# Substitutions in a minibinder against a Mesorhizobium DUF309 protein

The target is a DUF309 domain-containing protein from an unclassified Mesorhizobium. Its site combines a helical surface of charged and aromatic residues with a long C-terminal loop bearing prolines, hydrophobic side chains and acidic groups.

Target sequence: MTIALAEALGSDVFRWGIDLFNHGYYWEAHEAWEPLWHAAKRSTQHRLFFKGLILLAAAGVKIREGKRVAAVRHATKAAALFRQVVTMPSRLFETALGMTPAALAEYAEAAVTSRVVLPEPKPDQPEPVFDFILAPKFESV

Starting binder, 65 residues: NPEDEEQEKELLEELAALEKEAEKQGSPRAIFRMIDYIREAIEAGHFKYARRLIAILRDILERRQ

Folding the sequences together gives this model.
Amino acid sequence: MTIALAEALGSDVFRWGIDLFNHGYYWEAHEAWEPLWHAAKRSTQHRLFFKGLILLAAAGVKIREGKRVAAVRHATKAAALFRQVVTMPSRLFETALGMTPAALAEYAEAAVTSRVVLPEPKPDQPEPVFDFILAPKFESV
Amino acid sequence: NPEDEEQEKELLEELAALEKEAEKQGSPRAIFRMIDYIREAIEAGHFKYARRLIAILRDILERRQ
Repeated sequence: MTIALAEALGSDVFRWGIDLFNHGYYWEAHEAWEPLWHAAKRSTQHRLFFKGLILLAAAGVKIREGKRVAAVRHATKAAALFRQVVTMPSRLFETALGMTPAALAEYAEAAVTSRVVLPEPKPDQPEPVFDFILAPKFESV
Repeated sequence: NPEDEEQEKELLEELAALEKEAEKQGSPRAIFRMIDYIREAIEAGHFKYARRLIAILRDILERRQ
């Protein structure tokens, strides 16, 4: 079943993926967001955005594994997709993420250069590897 | 409402204890951004959501000892 982007961004599933991502559960965040990506079949902007989130979560997995080249590749692709999300109102994303897709693109690229303190690889210990969080506003209830 | 004020106080105390543990562990900067976000949720009255986030945070900090 397809759903509108605003509905997806307001969903409990989306928020759960955010909470997982912010706490370093990147594989789980990737899995949580996949159904929303599939539900976006008819919307290019909707698909670009969720594909970007899935790739960003994959970059987090690669950072934790100490695989910098793969992490850079995934984060760069995510940033490129976020930059293509240009026709939707920015306040929709500010409410759902605490930032615009363009800002998220900048954070994604920064995370794989010199802004992230890379932990020693411990793939069985969830720990945030990004210096930022995704911070939905509370008024959406 | 007095129940909301009591919940807020209890949750802020739990969060403060977790913040001290995060400081002791030298936790990543994102953990402290999460703590700030949880505090905002508590102060905005979103107690169920804040409890969920606190539970996740506690699990992470306990795994690191």

Binder helix 2 lies along the target's loop, while helix 3 crosses the helical surface. Every structure and binding outcome here is a computational prediction, not a measurement. Target residues are labelled as such, and all others belong to the binder. Each step is compared with the baseline, the best design so far.

## Step 1: A44→Y

A44, in helix 2, only grazes target F138. Tyrosine gives a predicted gain and joins the baseline. Y44 rests against target F138, E139 and S140, and its backbone hydrogen-bonds to that of target V141. The ring probably supports a stretch of tail that alanine cannot reach.

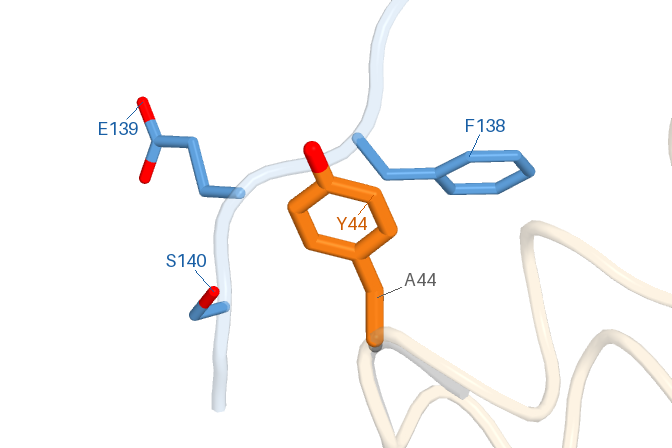
A44→Y beside target F138, E139 and S140, with the old side chain gray, the new one orange and target residues blue. Each close-up shows one of several predicted models, with close polar atoms joined by dashes; the text counts only contacts that most of the models share.

## Step 2: Y49→F, L53→K, L57→V, R64→Q

In helix 3, Y49 hydrogen-bonds to target R15 and D19, L53 touches target D19, L57 brushes target H23, and R64 pairs with target E127. The predicted loss is large, with no reliable binding pose. Removing the tyrosine hydroxyl may contribute, but its effect is not isolated.

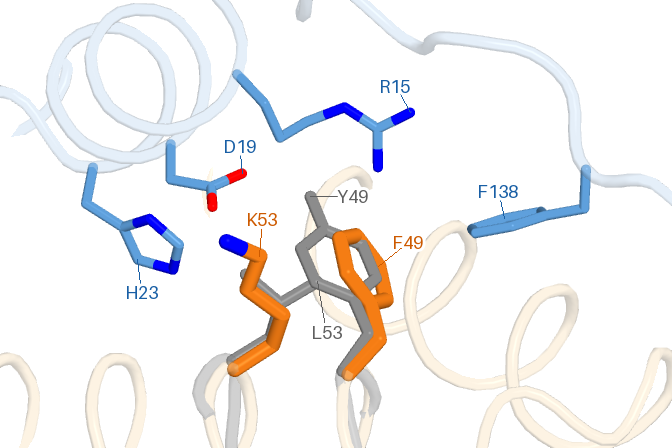
Y49→F and L53→K on the earlier pose, with target R15, D19, H23 and F138.

## Step 3: M34→S, Q65→A

M34, in helix 2, lies against target N22, H23 and I133, while terminal Q65 has no stable contact. The pair is predicted to strengthen binding greatly, and both carry forward. S34 hydrogen-bonds to target H23, A65 stays free, and R52 gains a salt bridge to target D12. A small polar residue may let the helices settle better, though serine is not tested alone.

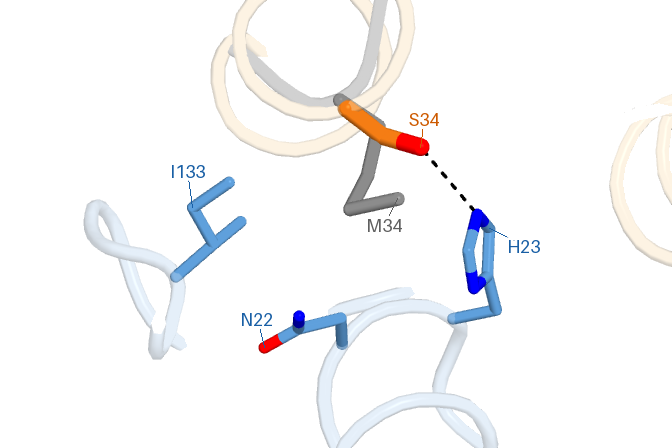
M34→S with target N22, H23 and I133.

## Step 4: R64→N

R64 ends helix 3 with a salt bridge to target E127. With asparagine, the design is much less likely to bind, by the model. N64 touches target Q125 instead, which apparently cannot replace the charge pair in this baseline.

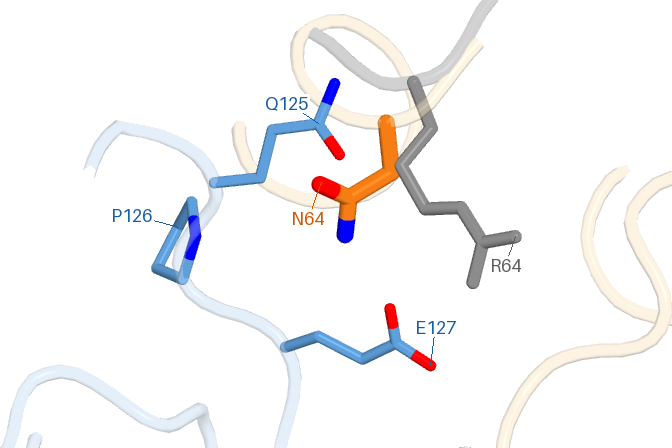
R64→N with target Q125, P126 and E127.

## Step 5: R64→S

Serine now replaces the arginine paired with target E127. A large predicted loss follows. S64 makes no lasting contact, and the bridge from R52 to target D12 disappears, suggesting that the change is felt along helix 3.

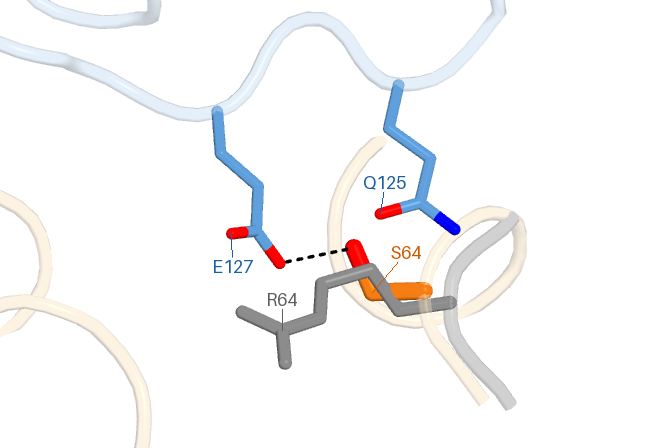
R64→S with target Q125 and E127.

## Step 6: R33→A, I56→L

R33, in helix 2, hydrogen-bonds to the backbone of target D131 and touches target F132 and I133. I56, in helix 3, meets target W16, H23 and Y25. Together the substitutions are predicted to weaken binding sharply. A33 loses contact, L56 sits at target N22, P128 and I133, and Y44 leaves target S140. The binder seems to shift, perhaps because alanine has no side-chain donor to hold the loop.

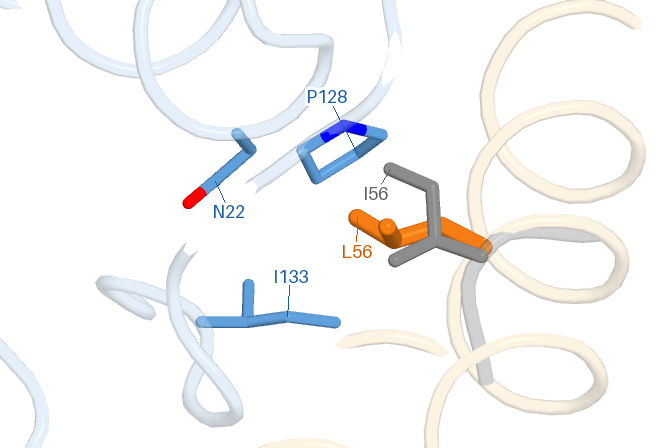
I56→L with target N22, P128 and I133, the old binder overlaid on the new pose.

## Step 7: Y37→M, I60→E

Y37, in helix 2, lies against target I133, A135, P136 and F138 and hydrogen-bonds to that proline's backbone. I60, in helix 3, covers target H23 and Y25. The result is a large predicted loss, without a dependable pose. Losing the ring and placing a charge against aromatic residues are both plausible costs.

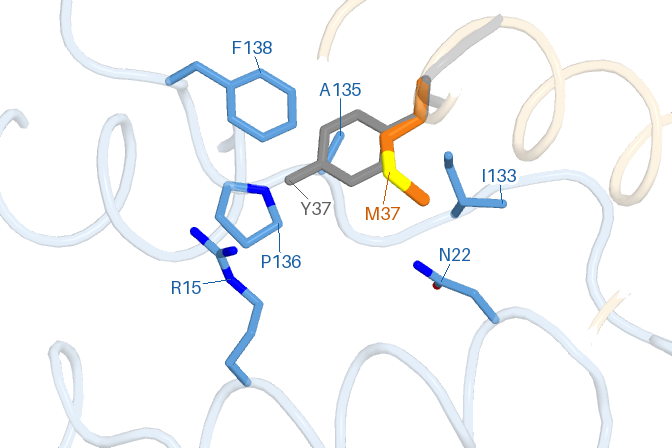
Y37→M on the earlier pose, with target I133, A135, P136 and F138.

## Step 8: A30→V, Y37→R, Y44→H, R63→A

All four face the target's loop: A30 at target P128, Y37 around target P136, Y44 along target F138 to S140, and R63 at target D124 and P126. The model finds this variant far less likely to bind. Its placement is uncertain, so contacts cannot explain the result, although replacing two loop-covering tyrosines is a likely factor.

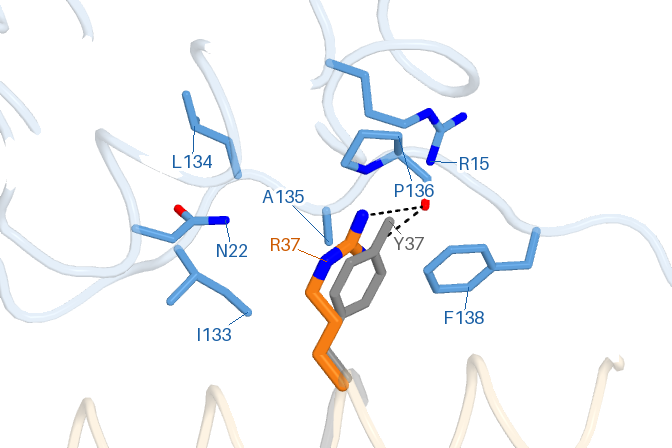
Y37→R with target R15, I133, P136 and F138.

## Step 9: Y37→L, H46→V, L53→T, I56→T

Y37 bonds to the backbone of target P136, and loop residue H46 touches target F138. L53 meets target D19, and I56 meets target W16, H23 and Y25. Predicted binding weakens greatly. L37, V46 and T53 keep similar packing, T56 hydrogen-bonds to target D19, and K48 pairs with target D12. However, L37 lacks the backbone bond and Y49 loses its bond to target D19. The new contacts seem not to repay those lost.

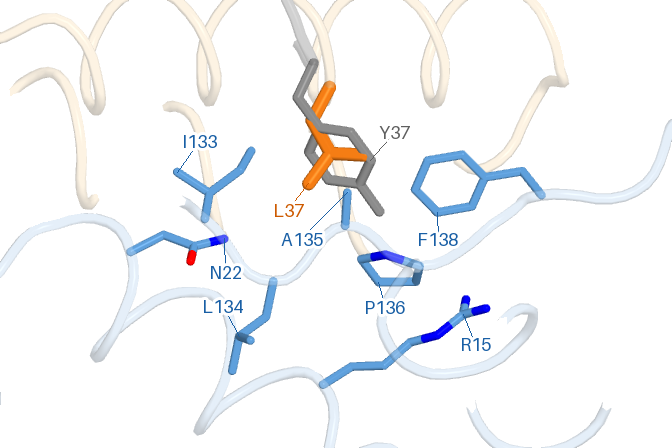
Y37→L with target I133, A135, P136 and F138.

## Step 10: R29→K, I31→S, Y37→F, Y44→Q

Along helix 2, R29 pairs with target D131, I31 touches target P128, and both tyrosines contact target F138. This set brings a large predicted loss and no trustworthy pose. Reduced hydrophobic surface and the missing Y37 hydroxyl may both loosen the hold on the loop.

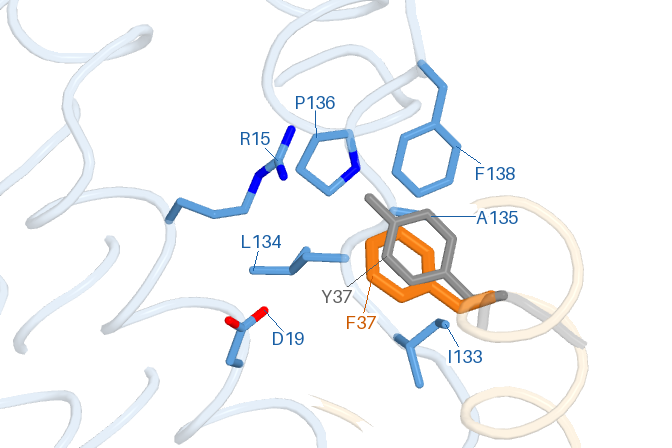
Y37→F on the earlier pose, with target R15, I133, P136 and F138.

## Step 11: S34→Q, R63→V

S34 hydrogen-bonds to target H23. R63, in helix 3, bonds to the backbone of target D124 and touches target P126. Binding becomes much less likely, by the model. Q34 touches target H23 without the bond, V63 disengages, and the salt bridges of R52 and R64 vanish. Either substitution could be unsettling helix 3.

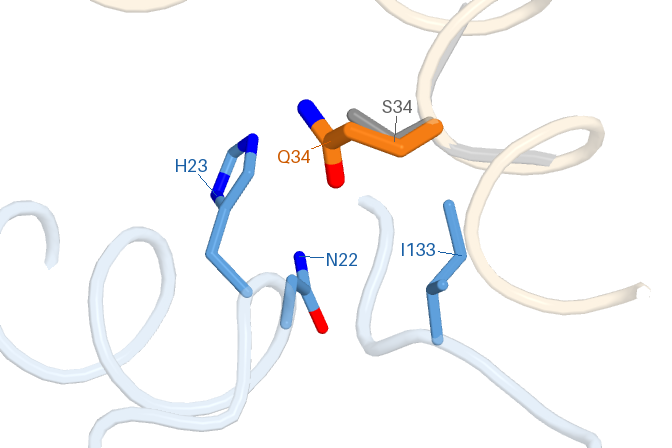
S34→Q with target N22, H23 and I133.

## Step 12: A41→V, R52→K

A41, in helix 2, sits against target F138. R52, in helix 3, bridges target D12 and D19 and lies on target W16. The predicted loss is large, and the pose is unresolved. Valine may crowd the phenylalanine, while lysine keeps the charge but may span two acids less well than arginine's broad guanidinium group.

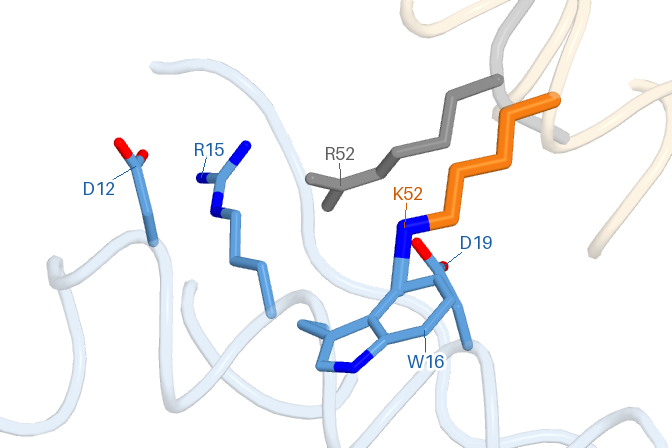
R52→K with target D12, R15, W16 and D19.

## Step 13: R33→Q, Y37→R, Y44→H, H46→Q

R33 and Y37 hydrogen-bond to the target loop's backbone, while Y44 and H46 contact target F138. The combination is predicted to weaken binding severely. Q33 retains only target I133, H44 only target F138, and Q46 scarcely reaches that ring. R37 preserves the tyrosine's loop contacts but approaches target R15, so charge repulsion probably adds to the thinner packing.

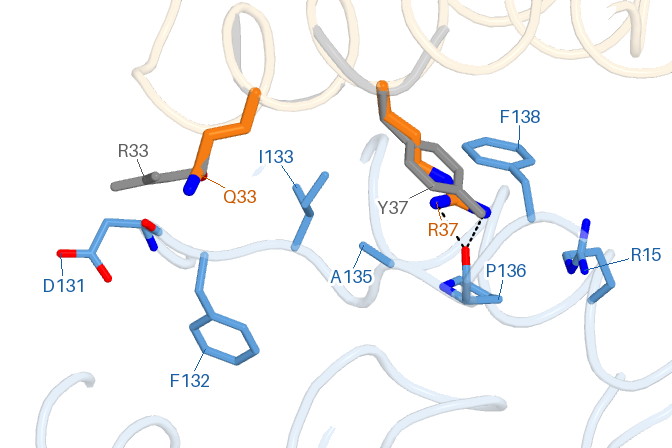
Y37→R and R33→Q with target R15, D131, I133, P136 and F138.

## Step 14: S34→Q

S34, the hydrogen-bond partner of target H23, now changes alone. The outcome is a predicted loss, milder than in step 11. Q34 still touches target H23 but bonds to target N22 instead. Polarity alone seems insufficient, with serine's short reach fitting better.

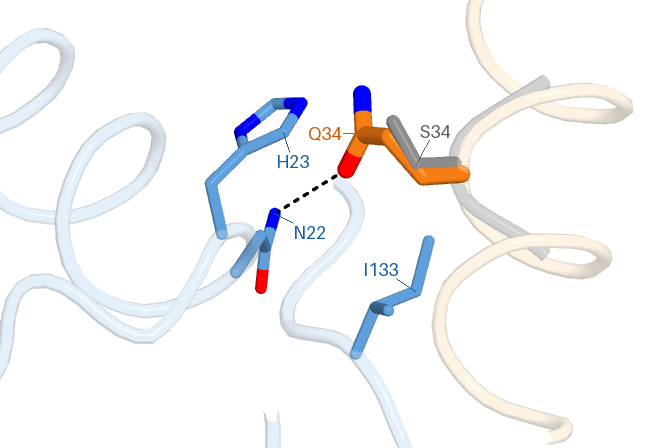
S34→Q beside target N22, H23 and I133.

## Step 15: Y44→S, R52→V

Y44 covers target F138 to S140, and R52 engages target D12, W16 and D19. By the model, the variant is far less likely to bind, and no convincing pose emerges. Removing both tail packing and salt bridges presumably undermines both halves of the interface.

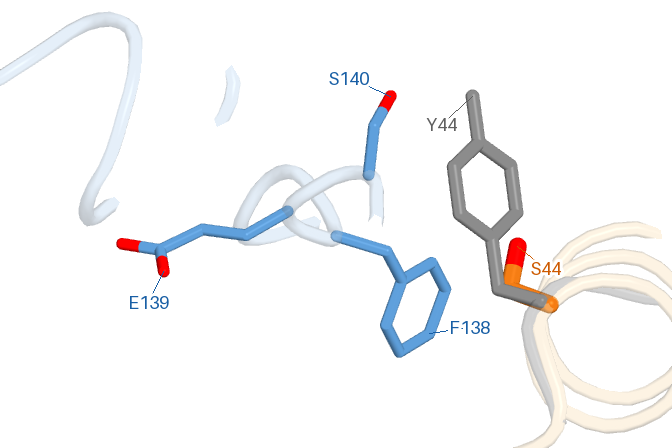
Y44→S on the earlier pose, with target F138, E139 and S140.

## Step 16: R29→E, R33→A

Both arginines hold target D131, R29 by a salt bridge and R33 through the target's backbone. Replacing them produces a large predicted loss and leaves the placement uncertain. Glutamate may repel the aspartate, while alanine cannot supply the side-chain hydrogen bond.

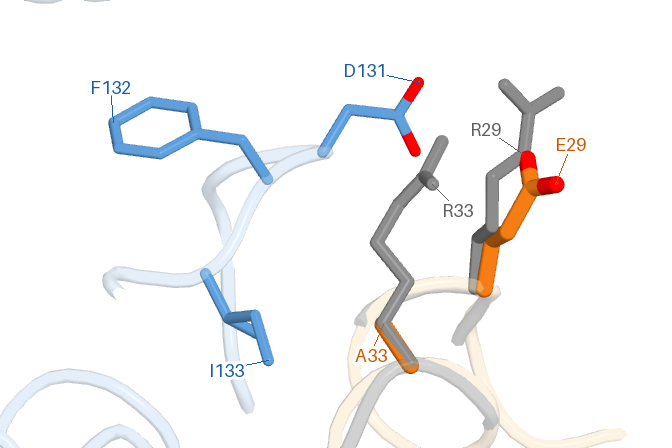
R33→A and R29→E on the earlier pose, with target D131, F132 and I133.

## Step 17: R33→Q, I56→L, R63→A, R64→N

R33 and R63 bond to the backbone at target D131 and D124, respectively. I56 meets target W16, H23 and Y25, and R64 pairs with target E127. The set is predicted to strengthen binding, and all four enter the baseline.

Q33 hydrogen-bonds to the backbone of both target D131 and I133, as suits an amide that can donate and accept. L56 keeps the aromatic contacts and adds target D19. A63 touches target P126, as I60 now does, N64 meets target Q125, and Y49 gains a bond to target R15. Each substitution appears earlier in a losing variant, R64→N by itself, so the benefit apparently depends on context and cannot be assigned to one.

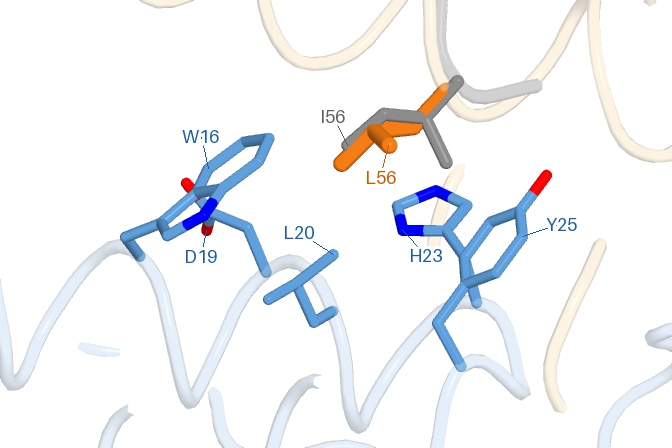
I56→L with target W16, D19, L20, H23 and Y25.

## Step 18: Y37→F, Y49→A

Y37 hydrogen-bonds to target R15 and the backbone of target P136, and Y49 to target R15 and D19. Both touch target F138. The predicted loss is large, no reliable pose remains, and the baseline stands. Removing both hydroxyls and one ring probably breaks a network linking the target's helix and loop.

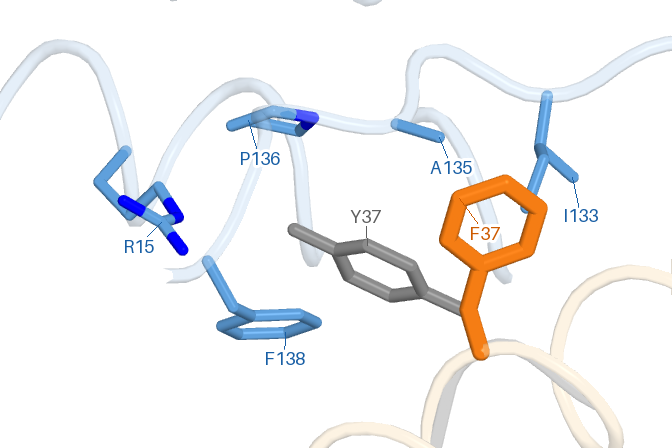
Y37→F on the earlier pose, with target R15, I133, A135, P136 and F138.

## The resulting design and what the predictions favor

The best design comes from step 17 and carries R33→Q, M34→S, A44→Y, I56→L, R63→A, R64→N and Q65→A. It shows a large predicted gain over the start, with a confidently modelled interface.

Final sequence: NPEDEEQEKELLEELAALEKEAEKQGSPRAIFQSIDYIREAIEYGHFKYARRLIALLRDILEANA

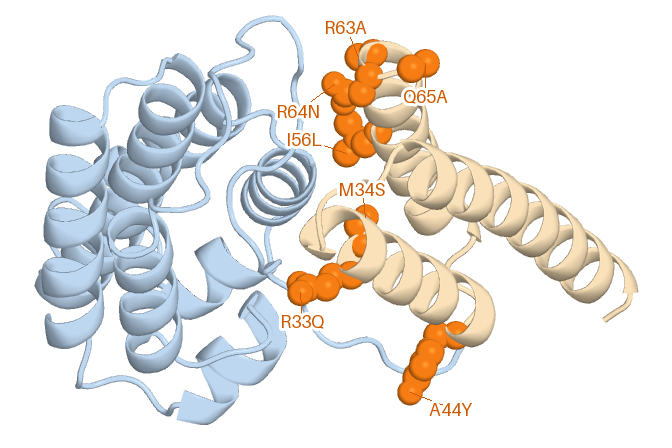
The final complex, with the target pale blue, the binder pale orange and side chains that differ from the start as orange spheres.

The predictions favor tyrosines at binder positions 37, 44 and 49, surrounding target F138 together with small A41 and H46. Y37 and Y49 combine packing with hydrogen bonds, and Y44 extends coverage along the tail. Every variant replacing one of these tyrosines fares much worse, though always alongside other substitutions.

Against the target's helical surface, they favor arginine at 52 for target D12 and D19, small polar serine at 34 for target H23, and aliphatic residues at 56 and 60 over target H23 and Y25. Along the loop, they favor R29 opposite target D131 and a side chain at 33 that can hydrogen-bond to the backbone.

The modelled losses argue against a positive charge at 37 near target R15, acids at 29 or 60, alanine at 33 and glutamine at 34, though only the last is isolated. R64 is best kept when its surroundings are unchanged, since its replacement is favored only together with Q33, L56 and A63.